# Fitting a nanobody to the helical face of a VapC toxin

The surface this nanobody covers is mostly helical, with hydrophobic side chains bordered by charged and polar ones. It belongs to a type II toxin-antitoxin system VapC family toxin from Tetrasphaera.

Target sequence: MIIETSALVSILLDEPESVRLTRAVSTANRRWLSVANYVEASVVLQRRFGTARLADVDRLCTALQISIRSVTPRMGDLAVQAHVRYGQGSGHPAGLNFGDCFAYALAMDSGQPLLFVGRDFARTDVPAAAW

Starting nanobody: QVQLQQSGGGLVQAGGSLRLSCAASGRTSSIFYTGWFRQAPGKEREFVGGIVVDDGIATYADSVRGRFTISRDDAKATVYLQMNSLKPEDTAVYYCATLLVYRVDGIRIFELIWGQGTQVTVSS

Co-folded model of the target and the binder:
């Protein structure tokens, strides 16, 4: 399963979905996170809570056995194509942002379902992980 | 802090049964999930099954589904792995691992605690 920023942040914060998302991640066979989404989630926490909480992303990844995956040139190409097709300003209602495109790319390249919160990815052809 | 003490294991003939225990002590109210993992010599550690404390729902790896059962005793803060119809392929060191979840300043903190391991040997 591919984990992306919205799911990761929801698990870390006391949001209504956090328990269900944590169960889904804990029982998955594989748990991958693009390094782009790792950075994005870390920036979200840094902006909201300051630098004191940055270690919490690393602690979560270790505790849930999440593997952080490099962005290769191939992943970069897939992310660009995702933005052309589904990105903000493309005219498509999915409206994927910069970080979303890397999560999309990793899911499509690996053939793994994407765990996400909200509607943006639901409007794409990415396979969705159940939660 | 939480500590895990494993017990139960040993040598059993194929077709036999064993029950493993994972007893938690300390701040056990932080326990969200307890999983069982196993590692055979020269192989990577693999998921066996796990149980979420909140709803008591257990999940299992395909290789053990129908043969292994996870249960818990909340009063003793103990999780059990009942292993039935054991095969030589089940021979491994079995580990329990407990995911702790607690809050600090509106953020959930996650910690994974491992038991010491228990040898299970299934003879043909």
């Amino acid at each position: 399963m591919i984990i992306e920023t919205s799911a990761l942040v929801s698990i870390l914060l006391d949001e209504p979905e956090s328990v269900r998302l944590t169960r889904a991640v804990s029982t998955a066979n594989r748990r991958w996170l693009s390094v782009a989404n790792y950075v994005e989630a870390s920036v979200v926490l840094q902006r909201r809570f300051g630098t004191a909480r940055l270690a919490d992303v690393d602690r979560l990844c270790t505790a849930l056995q999440i593997s952080i995956r490099s962005v290769t040139p191939r992943m970069g190409d897939l992310a660009v194509q995702a933005h052309v097709r589904y990105g903000q300003g493309s005219g498509h209602p999915a409206g994927l942002n910069f970080g979303d495109c890397f999560a999309y790319a990793l899911a499509m390249d690996s053939g793994q379902p994407l765990l996400f919160v909200g509607r943006d990815f639901a409007r794409t052809d990415v396979p969705a992980a159940a939660w | 802090q939480v500590q895990l003490q494993q017990s139960g294991g040993g040598l059993v003939q194929a077709g036999g049964s064993l029950r493993l225990s994972c007893a938690a002590s300390g701040r056990t109210s932080s326990i969200f999930y307890t999983g069982w993992f196993r590692q055979a010599p020269g192989k990577e550690r693999e998921f066996v099954g796990g149980i979420v404390v909140d709803d008591g729902i257990a999940t299992y790896a395909d290789s053990v589904r129908g043969r292994f059962t996870i249960s818990r005793d909340d009063a003793k803060a103990t999780v059990y792995l009942q292993m039935n119809s054991l095969k030589p392929e089940d021979t491994a060191v079995y580990y329990c691992a407990t995911l702790l979840v607690y809050r600090v300043d509106g953020i959930r903190i996650f910690e994974l605690i491992w038991g010491q391991g228990t040898q299970v040997t299934v003879s043909s």

Numbering runs sequentially along each chain, with no antibody scheme. At the start, the binder's CDR1 and CDR2 lie along the target helix carrying Val19, Thr22, Arg23, Ser26 and Thr27. CDR3 reaches from target Asp14 across Ile11 and Leu60 to Ala63 and Leu64.

Nothing here is measured: all structures and effects on binding are model predictions. Each candidate is built from the running best and compared with it.

## CDR3 and the aromatic residues of CDR1

The first candidate combines R103Y, I107V and E111S, and predicted affinity decreases sharply. Binder Arg103 starts in a salt bridge with target Asp14, Ile107 rests against target Phe49 and Arg53, and Glu111 only grazes target Ala63. The variant has no reliable binding geometry. Losing the positive charge and shortening a hydrophobic side chain are plausible costs, but the changes cannot be separated.

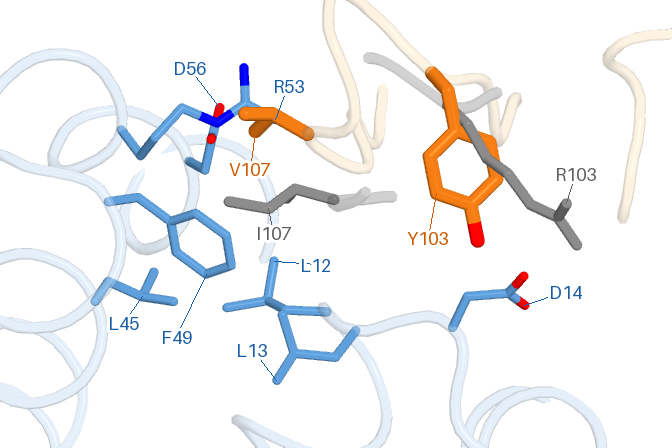
I107V and R103Y are overlaid on the earlier pose near target Asp14, Phe49 and Arg53, with old side chains gray, new ones orange and target residues blue. Only one of the repeated predictions is pictured each time, with dashes for its possible hydrogen bonds; the text follows the consensus of the predictions, so the two can differ.

With F32I, R103Y and F110Y, predicted affinity decreases. Beforehand, binder Phe32 covers target Val19 and Thr22, while Phe110 sits against target Ile11, Leu12 and Leu60. Tyr110 would bring a hydroxyl to that greasy patch, and Tyr103 again gives up a salt bridge. The new placement is uncertain, so these remain suspicions.

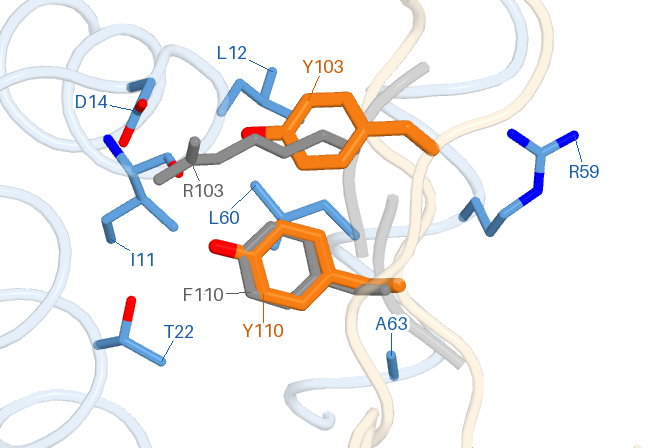
F110Y and R103Y are laid onto the earlier pose beside target Ile11, Leu12, Asp14 and Leu60.

Pairing L99F with V104F brings a large decrease in predicted affinity. Binder Leu99 normally lies on target Ala63 and Leu64, and Val104 hydrogen-bonds through its backbone to target Arg53. Either new ring might be too bulky, though there is no dependable complex to check.

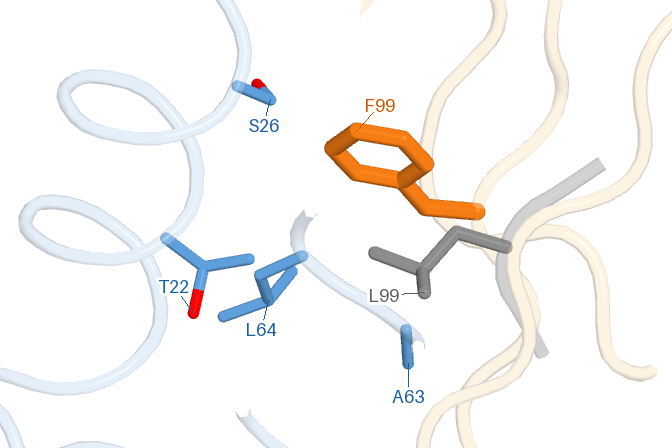
L99F is shown with target Thr22, Ser26, Ala63 and Leu64.

Next come F32Y, Y33F and L112I, and predicted affinity decreases steeply. The changes add a hydroxyl to the binder ring facing target Val19 and Thr22, remove one beside target Ser26 and Thr27, and move a branch point next to target Ala63 and Gln65. Each looks conservative, yet together they leave the nanobody without a convincing placement. The old contacts do not reveal which matters.

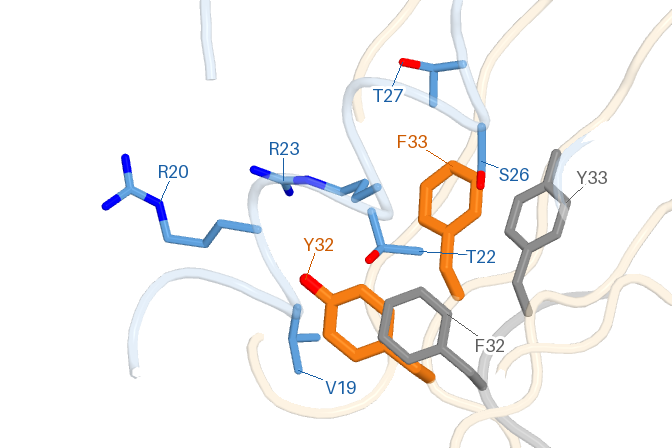
F32Y and Y33F appear along the target helix from Val19 to Thr27.

## The target's Thr27 edge and hydrophobic patch

T59N together with I107L increases predicted affinity. Binder Asn59 touches target Thr27, as threonine did. Leu107 keeps the contacts with target Phe49 and Arg53 and also reaches target Leu13. Leucine's different branching may cover this surface better, although Asn59 could equally contribute. Both changes enter the running best.

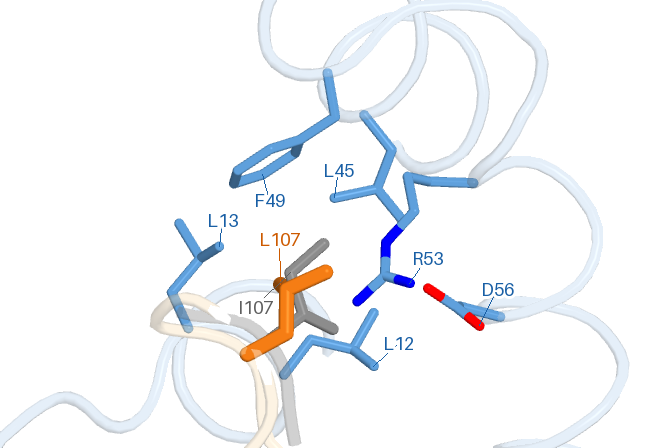
I107L is drawn among target Leu13, Phe49 and Arg53.

The following candidate carries L107I, F110W and L112I, and predicted affinity increases again. Binder Trp110 lies against target Ile11 and Leu60, like the phenylalanine it replaces, but offers a broader ring. Ile112 adds target Thr62 to the existing Ala63 and Gln65 contacts, and binder framework Phe47 meets target Asn29.

The restored Ile107, however, has no persistent partner. Binder Arg103 stops packing against target Asp14, while Arg108 loses its backbone hydrogen bond with target Leu12 and its packing against Ser18. Better hydrophobic coverage may outweigh these losses, but no single change can take the credit. This becomes the running best, carrying T59N, F110W and L112I.

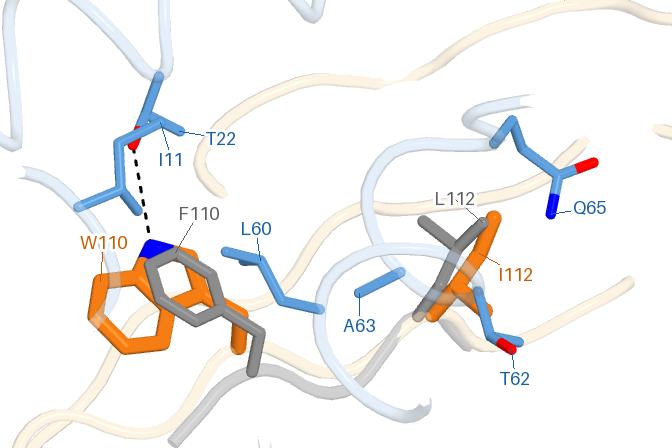
F110W and L112I are shown against target Ile11, Leu60, Thr62, Ala63 and Gln65.

## CDR1 and CDR2 along the target's Arg23 helix

V52P alone greatly decreases predicted affinity. Binder Val52 leans on target Arg23, which also pairs with binder Asp55. Proline restricts the backbone and removes its amide hydrogen, so it may distort this part of CDR2. No trustworthy pose emerges to confirm that.

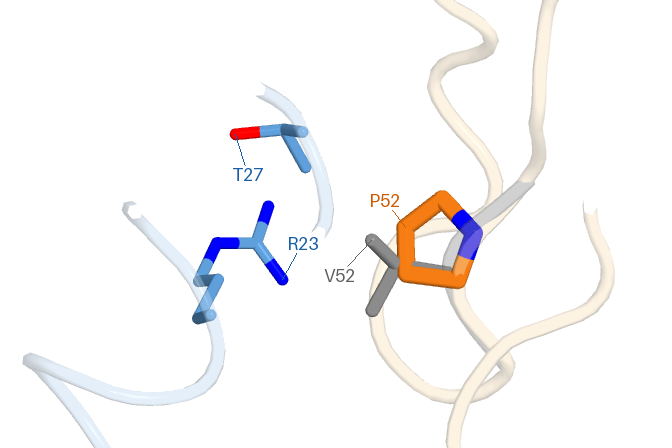
V52P is superimposed on the earlier pose next to target Arg23 and Thr27.

Y33S gives a large increase in predicted affinity. Binder Tyr33 lies across target Ser26 and Thr27 and hydrogen-bonds to the Ser26 backbone, whereas serine hardly reaches Ser26. Elsewhere, binder Phe47 gains target Thr27, and Trp110 trades target Ile11 for Thr22. A reasonable inference is that the smaller residue lets the surrounding surface settle more comfortably, so even a side chain with attractive contacts can be in the way. Ser33 joins the running best.

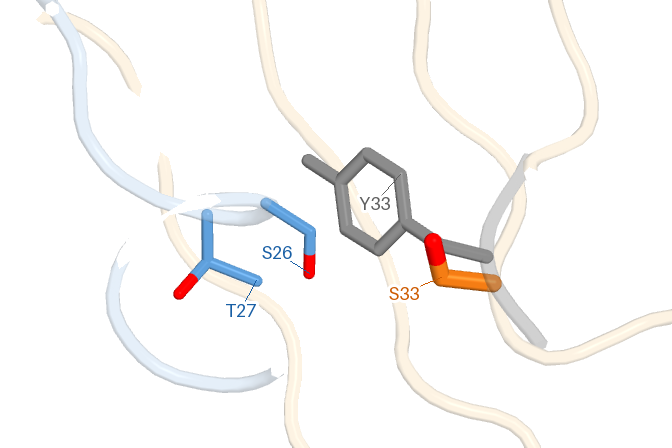
Y33S is shown beside target Ser26 and Thr27.

## Around the target's Asp14 and Arg23

After R108H, predicted affinity decreases sharply. Binder Arg108 forms a salt bridge with target Asp14. Histidine still touches Asp14 and hydrogen-bonds to it, as well as to the backbone of target Ile11 and Leu12, but the charge pair is gone. The nanobody also shifts: it gains packing on target Arg53 and Ile11, while binder Phe32 leaves target Arg23 and Phe47 leaves target Ala28 and Asn29. A shorter, mostly neutral side chain apparently cannot replace arginine here, despite the new hydrogen bonds.

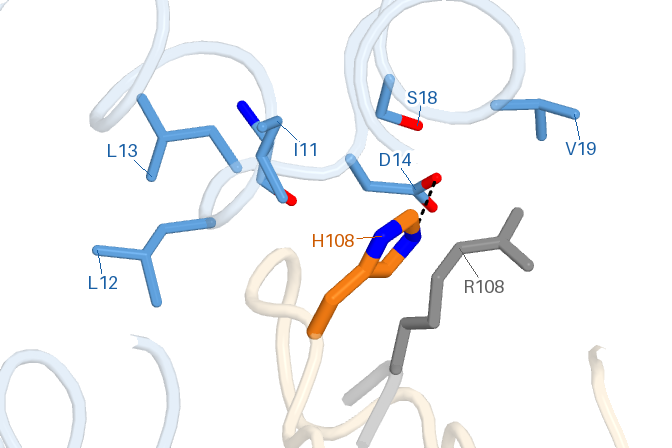
R108H appears with target Ile11, Leu12, Asp14 and Ser18.

Combining D55F and R108W also decreases predicted affinity by a wide margin. Binder Asp55 and Arg108 complement the charges of target Arg23 and Asp14, respectively, and neutral aromatic rings cannot keep those salt bridges. That is a likely cost, though the pose is unresolved and neither change is isolated.

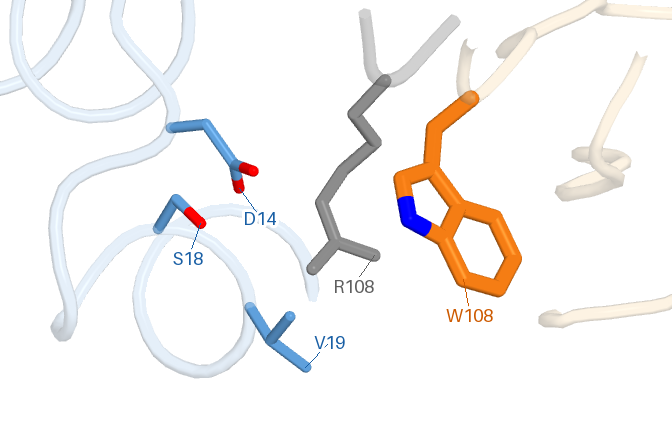
R108W is placed on the earlier pose near target Asp14, Ser18 and Val19.

With V52I, the decrease in predicted affinity is large. Binder Ile52 retains valine's contact with target Arg23 and adds Thr27. Binder Arg108 also gains a hydrogen bond to target Ser18, and Trp110 regains target Ile11. These contacts do not explain the result, although space at position 52 may be tight.

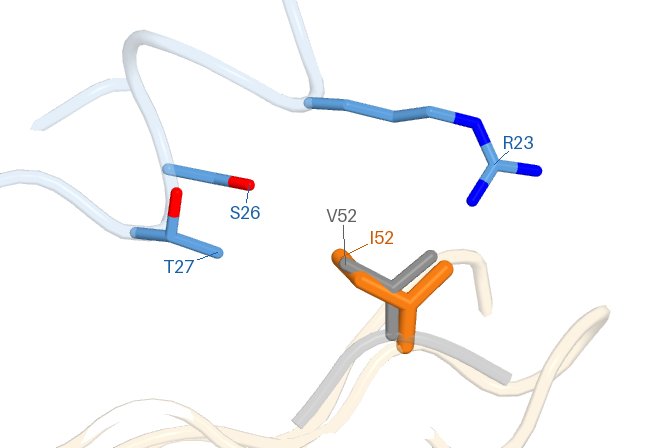
V52I is drawn with target Arg23, Ser26 and Thr27.

## CDR3 beside the target's Ala63

E111L strongly decreases predicted affinity. Binder Glu111 only brushes target Ala63, while leucine settles against target Arg59. CDR3 picks up further contacts with target Asp14 and Phe49, but binder Phe32 loses target Arg23, Phe47 loses target Ala28, and Arg45 loses its hydrogen bond to target Gln65. The CDR3 gains may come at the expense of how CDR1 and the framework sit.

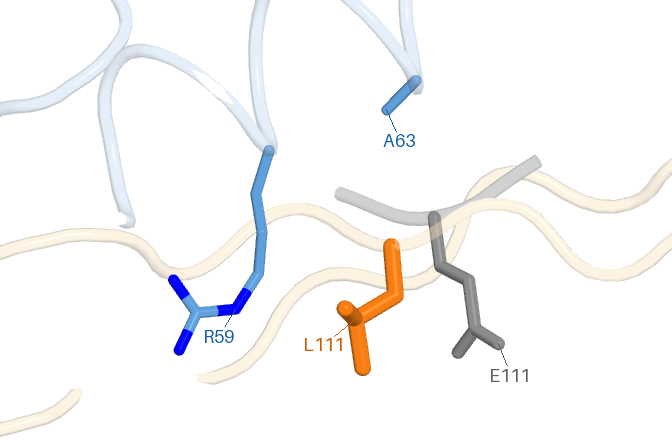
E111L is shown near target Arg59 and Ala63.

For L99K, predicted affinity decreases heavily. Binder Leu99 matches the nonpolar side chains of target Ala63 and Leu64, and the lysine variant cannot be placed reliably. Burying a charge there would probably be costly. The earlier candidate containing Phe99 also fits a preference for leucine, though it carries a second change.

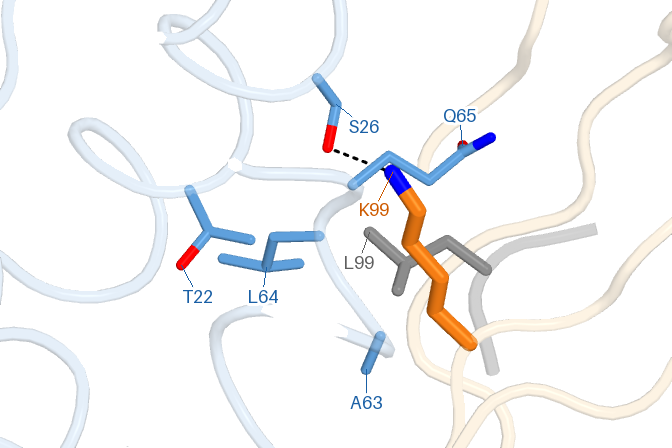
L99K appears among target Ser26, Ala63, Leu64 and Gln65.

## Binder position 33 and the target's Ser26

S33R produces a steep decrease in predicted affinity. Binder Ser33 makes only glancing contact with target Ser26, and arginine yields no credible complex. A long, charged side chain may bring back the crowding that serine seems to relieve.

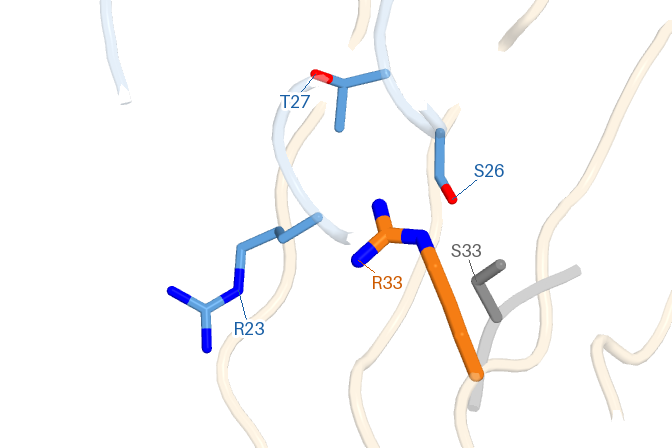
S33R is shown with target Arg23, Ser26 and Thr27.

When S33H, V52Y and D55E are combined, predicted affinity decreases greatly. All three enlarge binder side chains facing one helix, where Ser33 skims target Ser26 while Val52 and Asp55 engage target Arg23. Glutamate keeps the charge but alters its reach. Crowding is plausible, but the placement is uncertain and the blame cannot be divided.

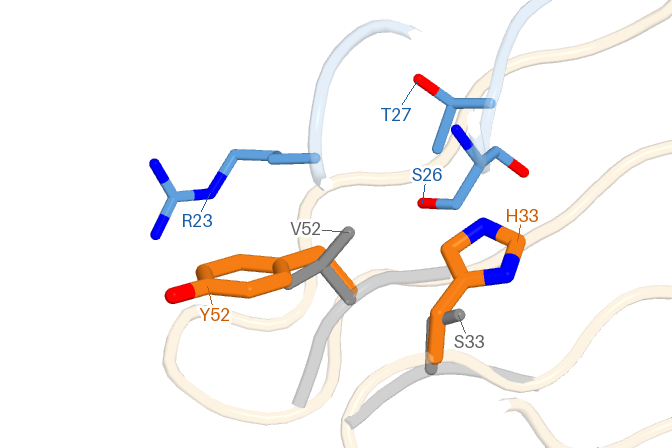
V52Y and S33H are overlaid on the earlier pose by target Arg23, Ser26 and Thr27.

S33W with R108I leads to a large decrease in predicted affinity. Binder Trp33 presses on target Ser26 and hydrogen-bonds to its backbone, much as tyrosine did. Ile108 touches target Asp14 but cannot form arginine's salt bridge. Binder Phe47 loses target Thr27 and Ala28, and Trp110 exchanges target Thr22 for Ile11 and Leu12. This partly reverses the rearrangement seen with Y33S, which suggests that bulk matters, although the lost charge could also account for the outcome.

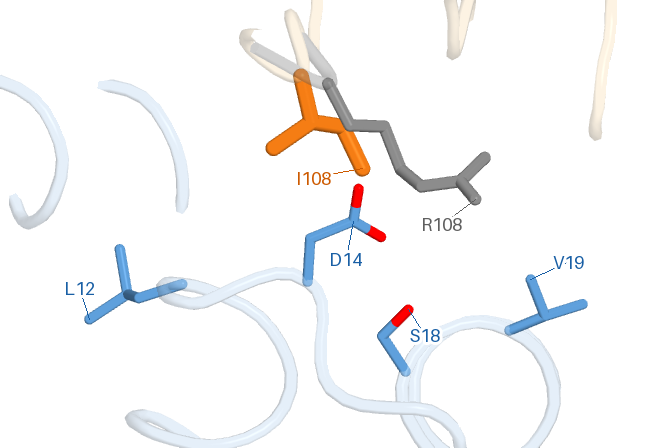
R108I is drawn beside target Leu12, Asp14, Ser18 and Val19.

## The interface as a whole

The overall best is the candidate that introduces Y33S, carrying Y33S, T59N, F110W and L112I relative to the start. Its predicted affinity is far higher than the starting nanobody's, and its interface is modelled with confidence.

Final sequence: QVQLQQSGGGLVQAGGSLRLSCAASGRTSSIFSTGWFRQAPGKEREFVGGIVVDDGIANYADSVRGRFTISRDDAKATVYLQMNSLKPEDTAVYYCATLLVYRVDGIRIWEIIWGQGTQVTVSS

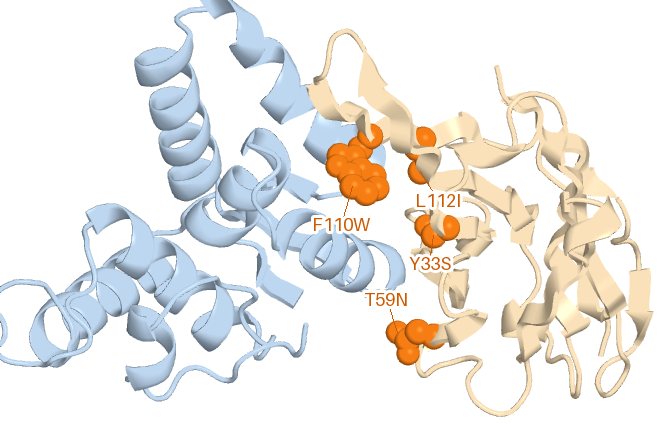
The final complex shows the target in pale blue and the binder in pale orange, with side chains that differ from the start as orange spheres.

The predictions favor a hydrophobic center flanked by complementary charges. Binder Phe32 covers target Val19, Thr22 and Arg23, Leu99 meets target Ala63 and Leu64, Trp110 spans target Thr22 and Leu60, and Ile112 lies on target Thr62, Ala63 and Gln65. On the flanks, binder Arg103 and Arg108 pair with target Asp14, while Asp54 and Asp55 pair with target Arg23.

They also favor a small residue at binder position 33, valine at 52 and glutamate over leucine at 111. In that arrangement, binder Asn59 hydrogen-bonds to the backbone of target Thr27. The framework takes part too, with Phe47 on target Thr27 through Asn29, and Phe37, Arg45 and Trp114 around target Gln65.

The changes to avoid, by these predictions, are bulk at binder position 33, proline or larger residues at 52, a charge at 99 and loss of the salt bridges. A new local contact is best judged alongside whatever the rest of the interface gives up for it.